# An antibody Fv against 4-oxalocrotonate tautomerase

The target is a bacterial 4-oxalocrotonate tautomerase. The site is mostly helical, with a short loop, and mixes small hydrophobic side chains with charged ones.

Target sequence: MPTYTVRTSTGRLGPDARASLAHAITSAHTVATGAPGFFAQVVFEEVDTDRHFVGGTPIADELVFVHGQIRAGRTPEQKVALLDALSGVVREVLGVPRRTVWVYLVDLPPADMIEYGYVLPAAGEEAEWLASLDDDTRSYLAPD

Starting Fv: VH: QITLKESGPTLVKPTQTLTLTCTFSGFSIDTSIHSYSWIRQPPGKALEWLASIFLVDKKYYNPSLKSRLTVTKDTSKNQVVLTMTNMDPVDTATYYCARSHNIRFEYWGQGTLVTVSS VL: DIQMTQSPSSLSTSVGDRVTITCRASQDILDDLAWYQQKPGKAPKLLIYDNDKLFSGVASRFSGSGSGTDFTFTISSLQPEDVATYFCQQTFNALPTFGQGTKLEIK

A model of the two together, with the target as the first chain:
């Protein structure tokens, strides 16, 4: 249900680092929101350093940008916890300075979202929603 | 209540391998976003960080000791284990485990004194 | 690695006095510094993180300041229970290093 897009410089992350970071971001979302982790999508993007500017000049330090599209209905306290958790796991998995990790969250109304052919549930209603799906979709989303 | 407890031998002979276990209570290390670390302190001396294990099994070792150190998680037992090879009398110290958040050590075990002598 | 140097190595002052301890990093670490208190025979206790932020439950007489390479830890009015050794730690990267410690005693 959340989608986290992670942008880095081209070649910054190898396959193992991407797998580690995807797992860490999923875990941070679960801890901060209580939502089951199997709903989280993590996508990686790369940008060449000569195409990345801050303040009108080429970047001085490589940045790691995490853009989270999340379902609306999280409390301000949950969002603060999520920002802290996401920035923390990126710093720790990659061993990078605090200033180089940027995290943005964007709320999306669940009623404006379709995943796996179904309109999404409100925050905290995931279990009821999962139980209401057809058997094939339910097994796919929550394998034993 | 969050607790950390170090366990293992208190006396080790030179050249032997030390294995220390940190047992966590009050939370699960499997689902936590925290990291876990080992720090030692020789009697009357400064703290020295040894190793950390982060979420997704990412590991960091003190560069001066890394050939001697291994850190692992056992999530089924809610434990973190440190192994240090080729012990020497200069390694006599109190060994602490700690839980960290953003690289700061927020919760510490009580520590266990390990003496290395013949 | 990043070396952390504390000064002084020890000091003795009176209850009610202002105490100042310094920590210097071998490179710019921004504000990524923590301070710990360790009483004899006990594990360290986190007091300050990110240079100037108090950890939960820590008394307001403790403070941190500075940035870059030079940092200062202050006790505004020394209390008897503040007798301890104090350590700084850089939190800039995943290879943390500590200062050598400052032993604080009461005259």
């Amino acid at each position: 249900m959340p989608t986290y897009t992670v942008r880095t410089s081209t070649g910054r992350l190898g396959p193992d680092a991407r797998a580690s970071l995807a797992h860490a971001i999923t875990s941070a979302h679960t801890v901060a929101t209580g939502a089951p982790g199997f709903f989280a999508q993590v996508v990686f993007e790369e940008v060449d350093t000569d195409r990345h500017f801050v303040g009108g000049t080429p970047i001085a330090d490589e940045l790691v940008f995490v853009h989270g599209q999340i379902r609306a209905g999280r409390t301000p306290e949950q969002k603060v916890a999520l920002l802290d958790a996401l920035s923390g796991v990126v710093r720790e998995v990659l061993g990078v300075p605090r200033r180089t990790v940027w995290v943005y969250l964007v709320d999306l109304p669940p009623a404006d979202m379709i995943e796996y052919g179904y309109v999404l549930p409100a925050a905290g209603e995931e279990a009821e929603w999962l139980a209401s799906l057809d058997d094939d979709t339910r097994s796919y989303l929550a394998p034993d | 209540q969050i607790t950390l407890k170090e366990s293992g031998p208190t006396l080790v002979k030179p050249t032997q391998t030390l294995t220390l276990t940190c047992t966590f209570s009050g939370f699960s290390i499997d689902t936590s976003i925290h990291s876990y670390s080992w720090i030692r302190q020789p009697p009357g001396k400064a703290l020295e960080w040894l190793a950390s294990i982060f979420l997704v099994d990412k590991k960091y070792y003190n560069p001066s000791l890394k050939s001697r150190l291994t850190v692992t998680k056992d999530t089924s037992k809610n434990q973190v284990v440190l192994t240090m090879t080729n012990m020497d009398p200069v390694d006599t110290a109190t060994y602490y485990c700690a839980r960290s958040h953003n690289i700061r050590f927020e919760y510490w075990g009580q520590g266990t004194l390990v003496t290395v002598s013949s | 690695d990043i070396q952390m140097t504390q000064s002084p190595s020890s000091l003795s002052t009176s209850v009610g006095d202002r105490v100042t301890i310094t920590c210097r990093a071998s490179q710019d670490i921004l504000d990524d510094l923590a301070w710990y208190q360790q009483k004899p025979g006990k594990a360290p206790k986190l007091l300050i993180y990110d240079n100037d932020k108090l950890f939960s439950g820590v008394a307001s007489r403790f403070s941190g300041s500075g940035s870059g390479t030079d940092f200062t830890f202050t006790i505004s009015s020394l209390q008897p229970e503040d007798v301890a050794t104090y350590f700084c730690q850089q939190t800039f990267n995943a290879l943390p290093t500590f200062g050598q410690g400052t032993k604080l005693e009461i005259k």

The heavy chain faces target residues from Ser20 to Val31 and from Asp84 to Glu92, while the light chain meets Arg91, Pro97, Arg98 and Arg99. Numbering is sequential along each chain, and residues without a chain label belong to the target. All structures and binding effects here are a model's predictions, presumably reasonable but not measured.

## CDR-H2, CDR-H3 and the light-chain contacts

Problem: Heavy-chain Val56 rests against Ser20 and His23, and light-chain Asp32 forms salt bridges with Arg91 and Arg98. What does heavy-chain V56W + light-chain D32N do?

Solution: This candidate is expected to be a much weaker binder, so the start remains the working design. No reliable pose emerges. Added bulk, lost charge or both could be responsible.

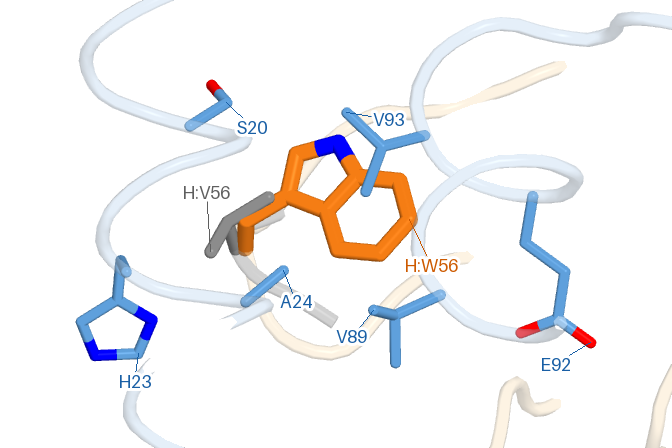
Heavy-chain V56W is overlaid on the earlier pose near Ser20 and His23, with the old side chain gray, the new orange and target residues blue. These views use one predicted model apiece and draw its polar contacts as dashes; only those that persist from model to model count as bonds in the text.

Problem: What about heavy-chain V56F alone, at that same contact with Ser20 and His23?

Solution: The modelled interaction gets far weaker, and valine stays. The Fv cannot be placed with confidence, but this spot may lack room for an aromatic ring.

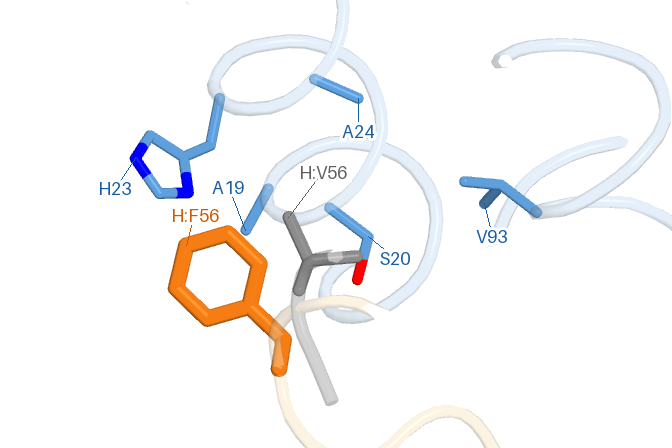
Heavy-chain V56F is shown with Ser20, His23 and Ala24.

Problem: Heavy-chain Ile103 only grazes Arg91 and Glu92. How does I103F fare?

Solution: It is predicted to improve binding and joins the working design. The ring lies against both residues, and the backbone of heavy-chain Asn102 gains a hydrogen bond to Arg91. A flat ring probably covers the nonpolar stems of these charged side chains better.

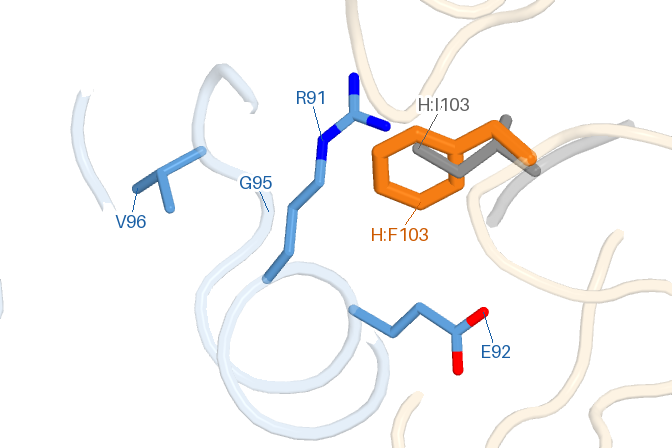
Heavy-chain I103F is shown with Arg91 and Glu92.

Problem: Light-chain Asp32 pairs with Arg91 and Arg98, and the backbone of light-chain Thr91 hydrogen-bonds to target Arg91. What follows from light-chain D32Q + T91W?

Solution: The candidate is a far poorer predicted binder and is set aside. Without a dependable pose, lost charge and crowding by tryptophan both remain possible causes.

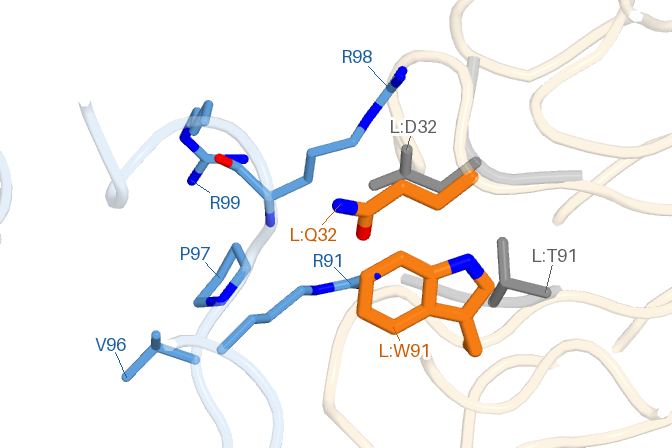
Light-chain D32Q + T91W is overlaid on the earlier pose near Arg91 and Arg98.

## The helix from Asp84 to Glu92

Problem: Heavy-chain Ser35 scarcely reaches Glu92, while heavy-chain Phe103 covers Arg91 and Glu92. What happens with heavy-chain S35R + F103R?

Solution: The pair is predicted to impair binding and is dropped. Both arginines form salt bridges with Glu92. Heavy-chain Arg103 also hydrogen-bonds to the backbone of Arg91, but sits near its positive charge. That repulsion, with contacts lost elsewhere, may outweigh the gains.

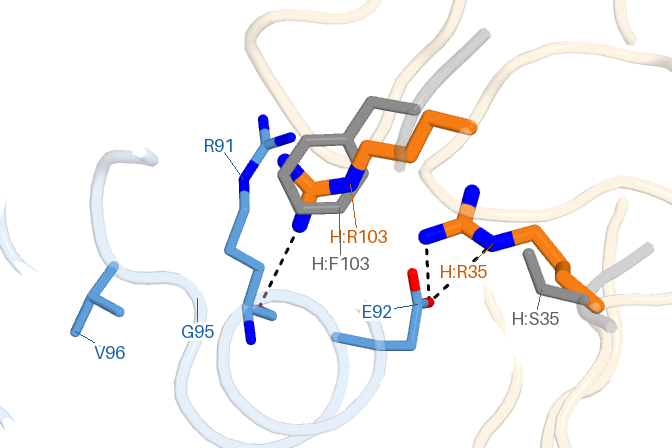
Heavy-chain S35R + F103R is shown with Arg91 and Glu92.

Problem: Heavy-chain Asn102 hydrogen-bonds through its backbone to Arg91 and Glu92. What does N102Y change?

Solution: The modelled interaction gets weaker, so asparagine stays. Tyrosine adds hydrogen bonds to Asp84 and the Ala85 backbone and leans on Gly88. However, Arg91 loses its bonds to the backbone here and at light-chain Phe92, suggesting that the ring shifts the fit.

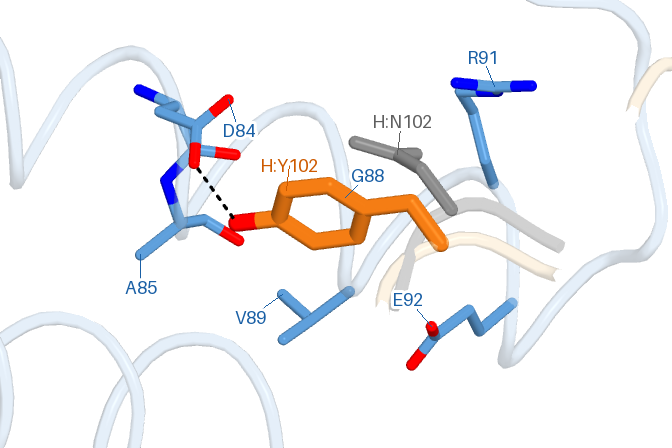
Heavy-chain N102Y is shown with Asp84, Ala85 and Gly88.

Problem: Heavy-chain Phe103 lies against Arg91 and Glu92. How does F103K compare?

Solution: It is a poorer predicted binder, and phenylalanine stays. Lysine forms a salt bridge with Glu92, but heavy-chain Asn102 loses its backbone hydrogen bonds and light-chain Asp32 its pairing with Arg91. The ring apparently supports neighbouring contacts better than a charge does.

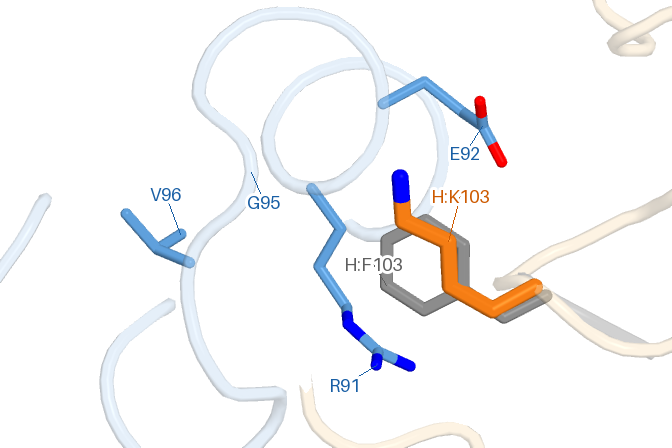
Heavy-chain F103K is shown with Arg91 and Glu92.

Problem: What if N102R replaces heavy-chain Asn102, whose backbone holds Arg91 and Glu92?

Solution: The candidate is expected to be a weaker binder and is not kept. Arginine pairs with Asp84, but the backbone bond to Arg91 disappears, as do the links from heavy-chain His101 to Asp84 and light-chain Asp50 to Arg98. Like tyrosine, it may be too large to fit without disturbing its surroundings.

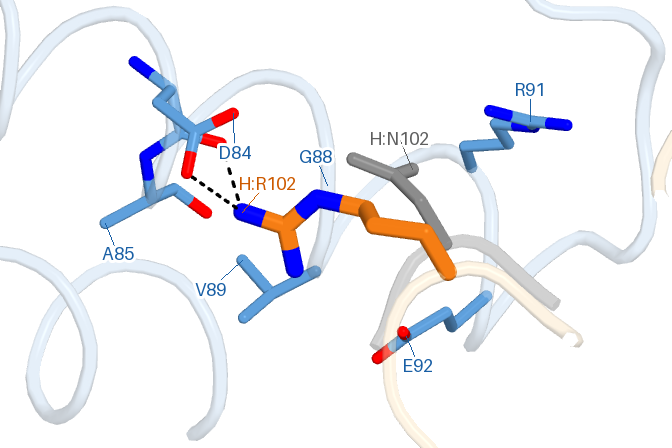
Heavy-chain N102R is shown with Asp84, Gly88 and Arg91.

## The hydrophobic face of CDR-H2

Problem: Heavy-chain Phe54 sits against Glu92. What is the effect of F54N?

Solution: Predicted binding is about the same, and the working design stands. Asparagine hydrogen-bonds to the Glu92 backbone, and heavy-chain Lys58 to that of Val93, while some contacts with Arg91 vanish. The gains and losses plausibly cancel.

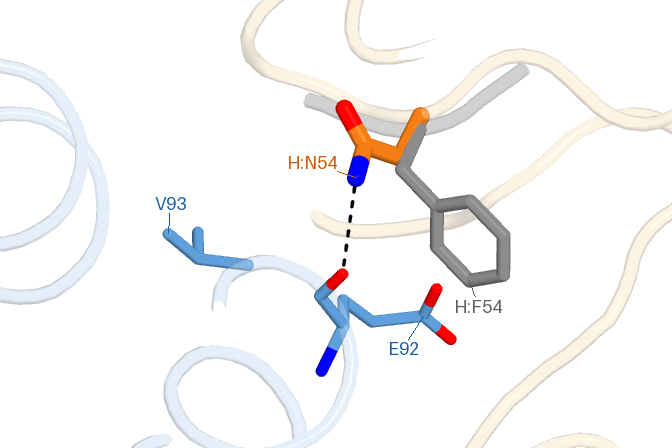
Heavy-chain F54N is shown with Glu92 and Val93.

Problem: Heavy-chain Leu55 nestles against His23 and Ala24. How does L55N fare?

Solution: It is predicted to impair binding, so leucine stays. Asparagine only brushes His23, and light-chain contacts with Arg98 and Arg99 are also reduced. A polar amide probably suits the surface around Ala24 less well.

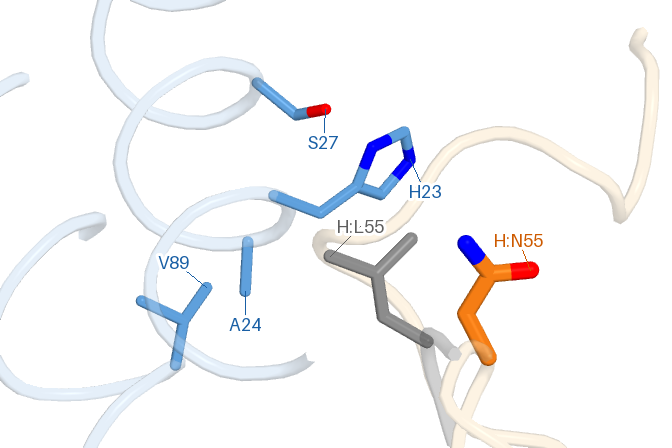
Heavy-chain L55N is shown with His23 and Ala24.

## CDR-H3 and its neighbours

Problem: The backbone of heavy-chain Asn102 bonds to Arg91 and Glu92, and light-chain Leu30 touches Arg99. What comes of heavy-chain N102Q + light-chain L30I?

Solution: The modelled interaction gets stronger, and both edits are carried forward. Glutamine hydrogen-bonds to Asp84 and contacts Gly88 while keeping the backbone bonds. Isoleucine still touches Arg99, and new packing appears around Gly95. Glutamine may offer reach without excess bulk, but neither edit is tested alone.

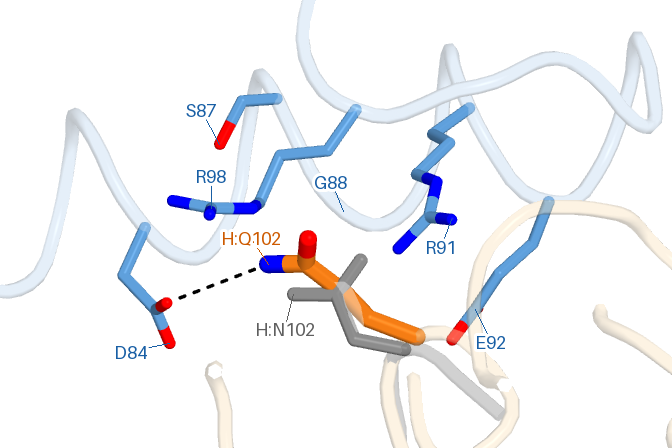
Heavy-chain N102Q is shown with Asp84, Gly88, Arg91 and Glu92.

Problem: Heavy-chain His101 hydrogen-bonds to Asp84. What does H101W do?

Solution: This candidate is a better predicted binder and becomes the working design. Tryptophan keeps that bond and spreads over Asp84, Ala85, Gly88, Val89 and Glu92, while heavy-chain Ser35 gains a hydrogen bond to Glu92. Having no side chain, Gly88 likely leaves room for the broad indole ring.

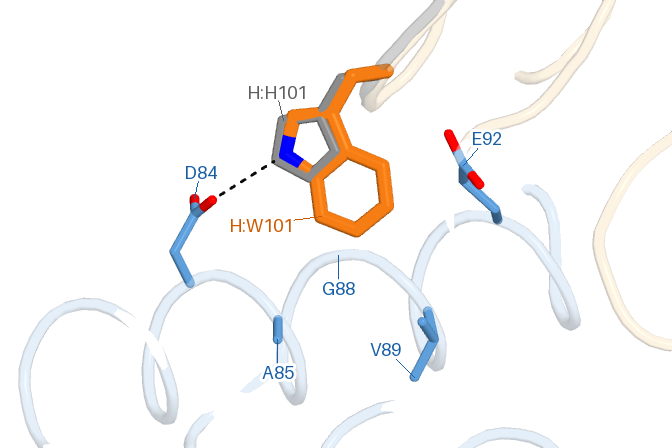
Heavy-chain H101W is shown with Asp84, Ala85, Gly88, Val89 and Glu92.

Problem: Heavy-chain Ser35 now bonds to Glu92, and heavy-chain Phe103 covers Arg91, Glu92 and Gly95. What about heavy-chain S35R + F103W?

Solution: The result is expected to be a weaker binder, and neither edit is kept. Arginine pairs with Glu92, and the new tryptophan keeps the packing and hydrogen-bonds to Glu92. Yet heavy-chain Trp101 loses contact with Glu92, and heavy-chain Tyr60 its bonds to the Val93 and Gly95 backbone. Either edit might crowd this region.

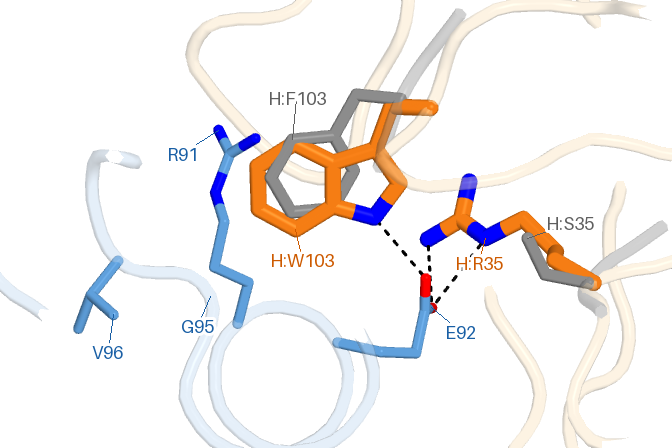
Heavy-chain S35R + F103W is shown with Arg91, Glu92 and Gly95.

## CDR-L1 and CDR-H1

Problem: Light-chain Asp32 forms salt bridges with Arg91 and Arg98. How does D32E compare?

Solution: The modelled interaction is essentially unchanged, and aspartate stays. Glutamate keeps both bridges and adds contact with Arg98, while heavy-chain Gln102 loses its backbone bond to Arg91. Either acid seems able to serve these arginines.

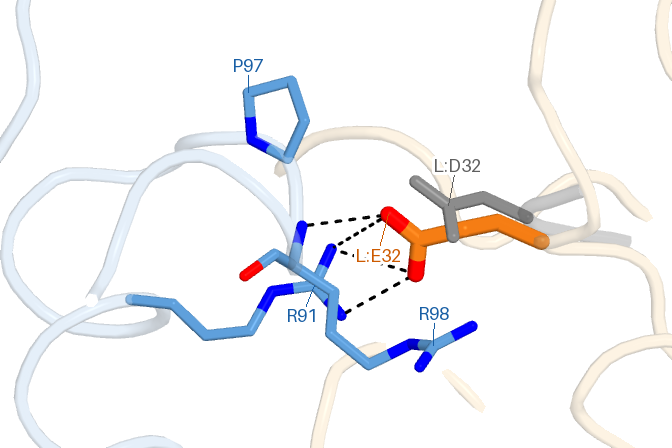
Light-chain D32E is shown with Arg91, Pro97 and Arg98.

Problem: Heavy-chain Ile33 touches Ser27, Val31, Ala85 and Val89, and light-chain Ile30 rests on Arg99. What follows from heavy-chain I33V + light-chain I30D?

Solution: Predicted binding holds about level, and the working design stands. Valine no longer reaches Ala85, while aspartate adds a salt bridge with Arg99. The edits may offset each other, or each may matter little.

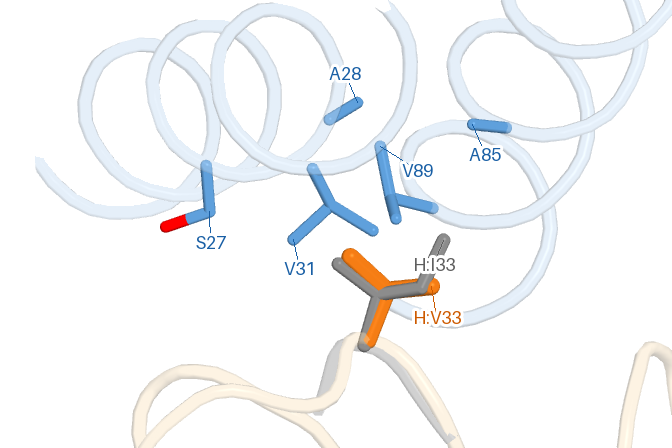
Heavy-chain I33V is shown with Ser27, Val31, Ala85 and Val89.

## The whole interface

The best design carries heavy-chain H101W + N102Q + I103F and light-chain L30I. It has a confidently modelled interface and is expected to be a much stronger binder than the start.

Final Fv: VH: QITLKESGPTLVKPTQTLTLTCTFSGFSIDTSIHSYSWIRQPPGKALEWLASIFLVDKKYYNPSLKSRLTVTKDTSKNQVVLTMTNMDPVDTATYYCARSWQFRFEYWGQGTLVTVSS VL: DIQMTQSPSSLSTSVGDRVTITCRASQDIIDDLAWYQQKPGKAPKLLIYDNDKLFSGVASRFSGSGSGTDFTFTISSLQPEDVATYFCQQTFNALPTFGQGTKLEIK

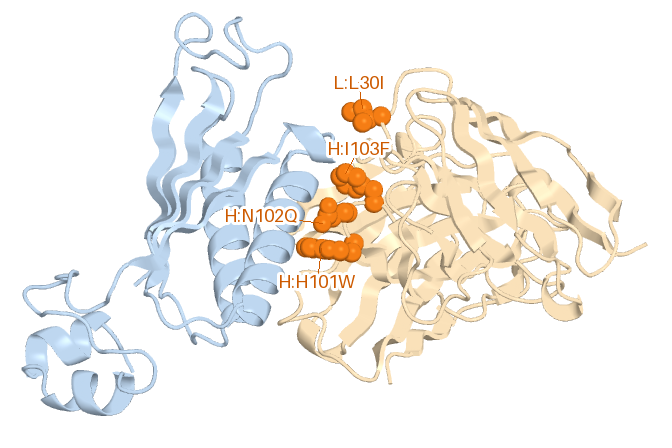
The final complex shows the target in pale blue and the binder in pale orange, with side chains that differ from the start as orange spheres.

The predictions favor a CDR-H3 that lies closely along the helix from Asp84 to Glu92. In the heavy chain, that means tryptophan at 101 for packing and hydrogen bonding, an amide at 102 that preserves the backbone bonds, and phenylalanine at 103. Modest hydrophobic side chains suit heavy-chain positions 55 and 56, while 54 tolerates asparagine. In the light chain, either acid works at 32, facing Arg91 and Arg98, and position 30 appears permissive.

The predictions argue against heavy-chain aromatics at 56, asparagine at 55, tyrosine or arginine at 102, and positive charge at 103. Arginine at heavy-chain 35, neutral amides at light-chain 32, and tryptophan at heavy-chain 103 or light-chain 91 are suspect, though seen only in paired edits. Overall, the models favor adding contacts that leave the network around Arg91 and Glu92 intact.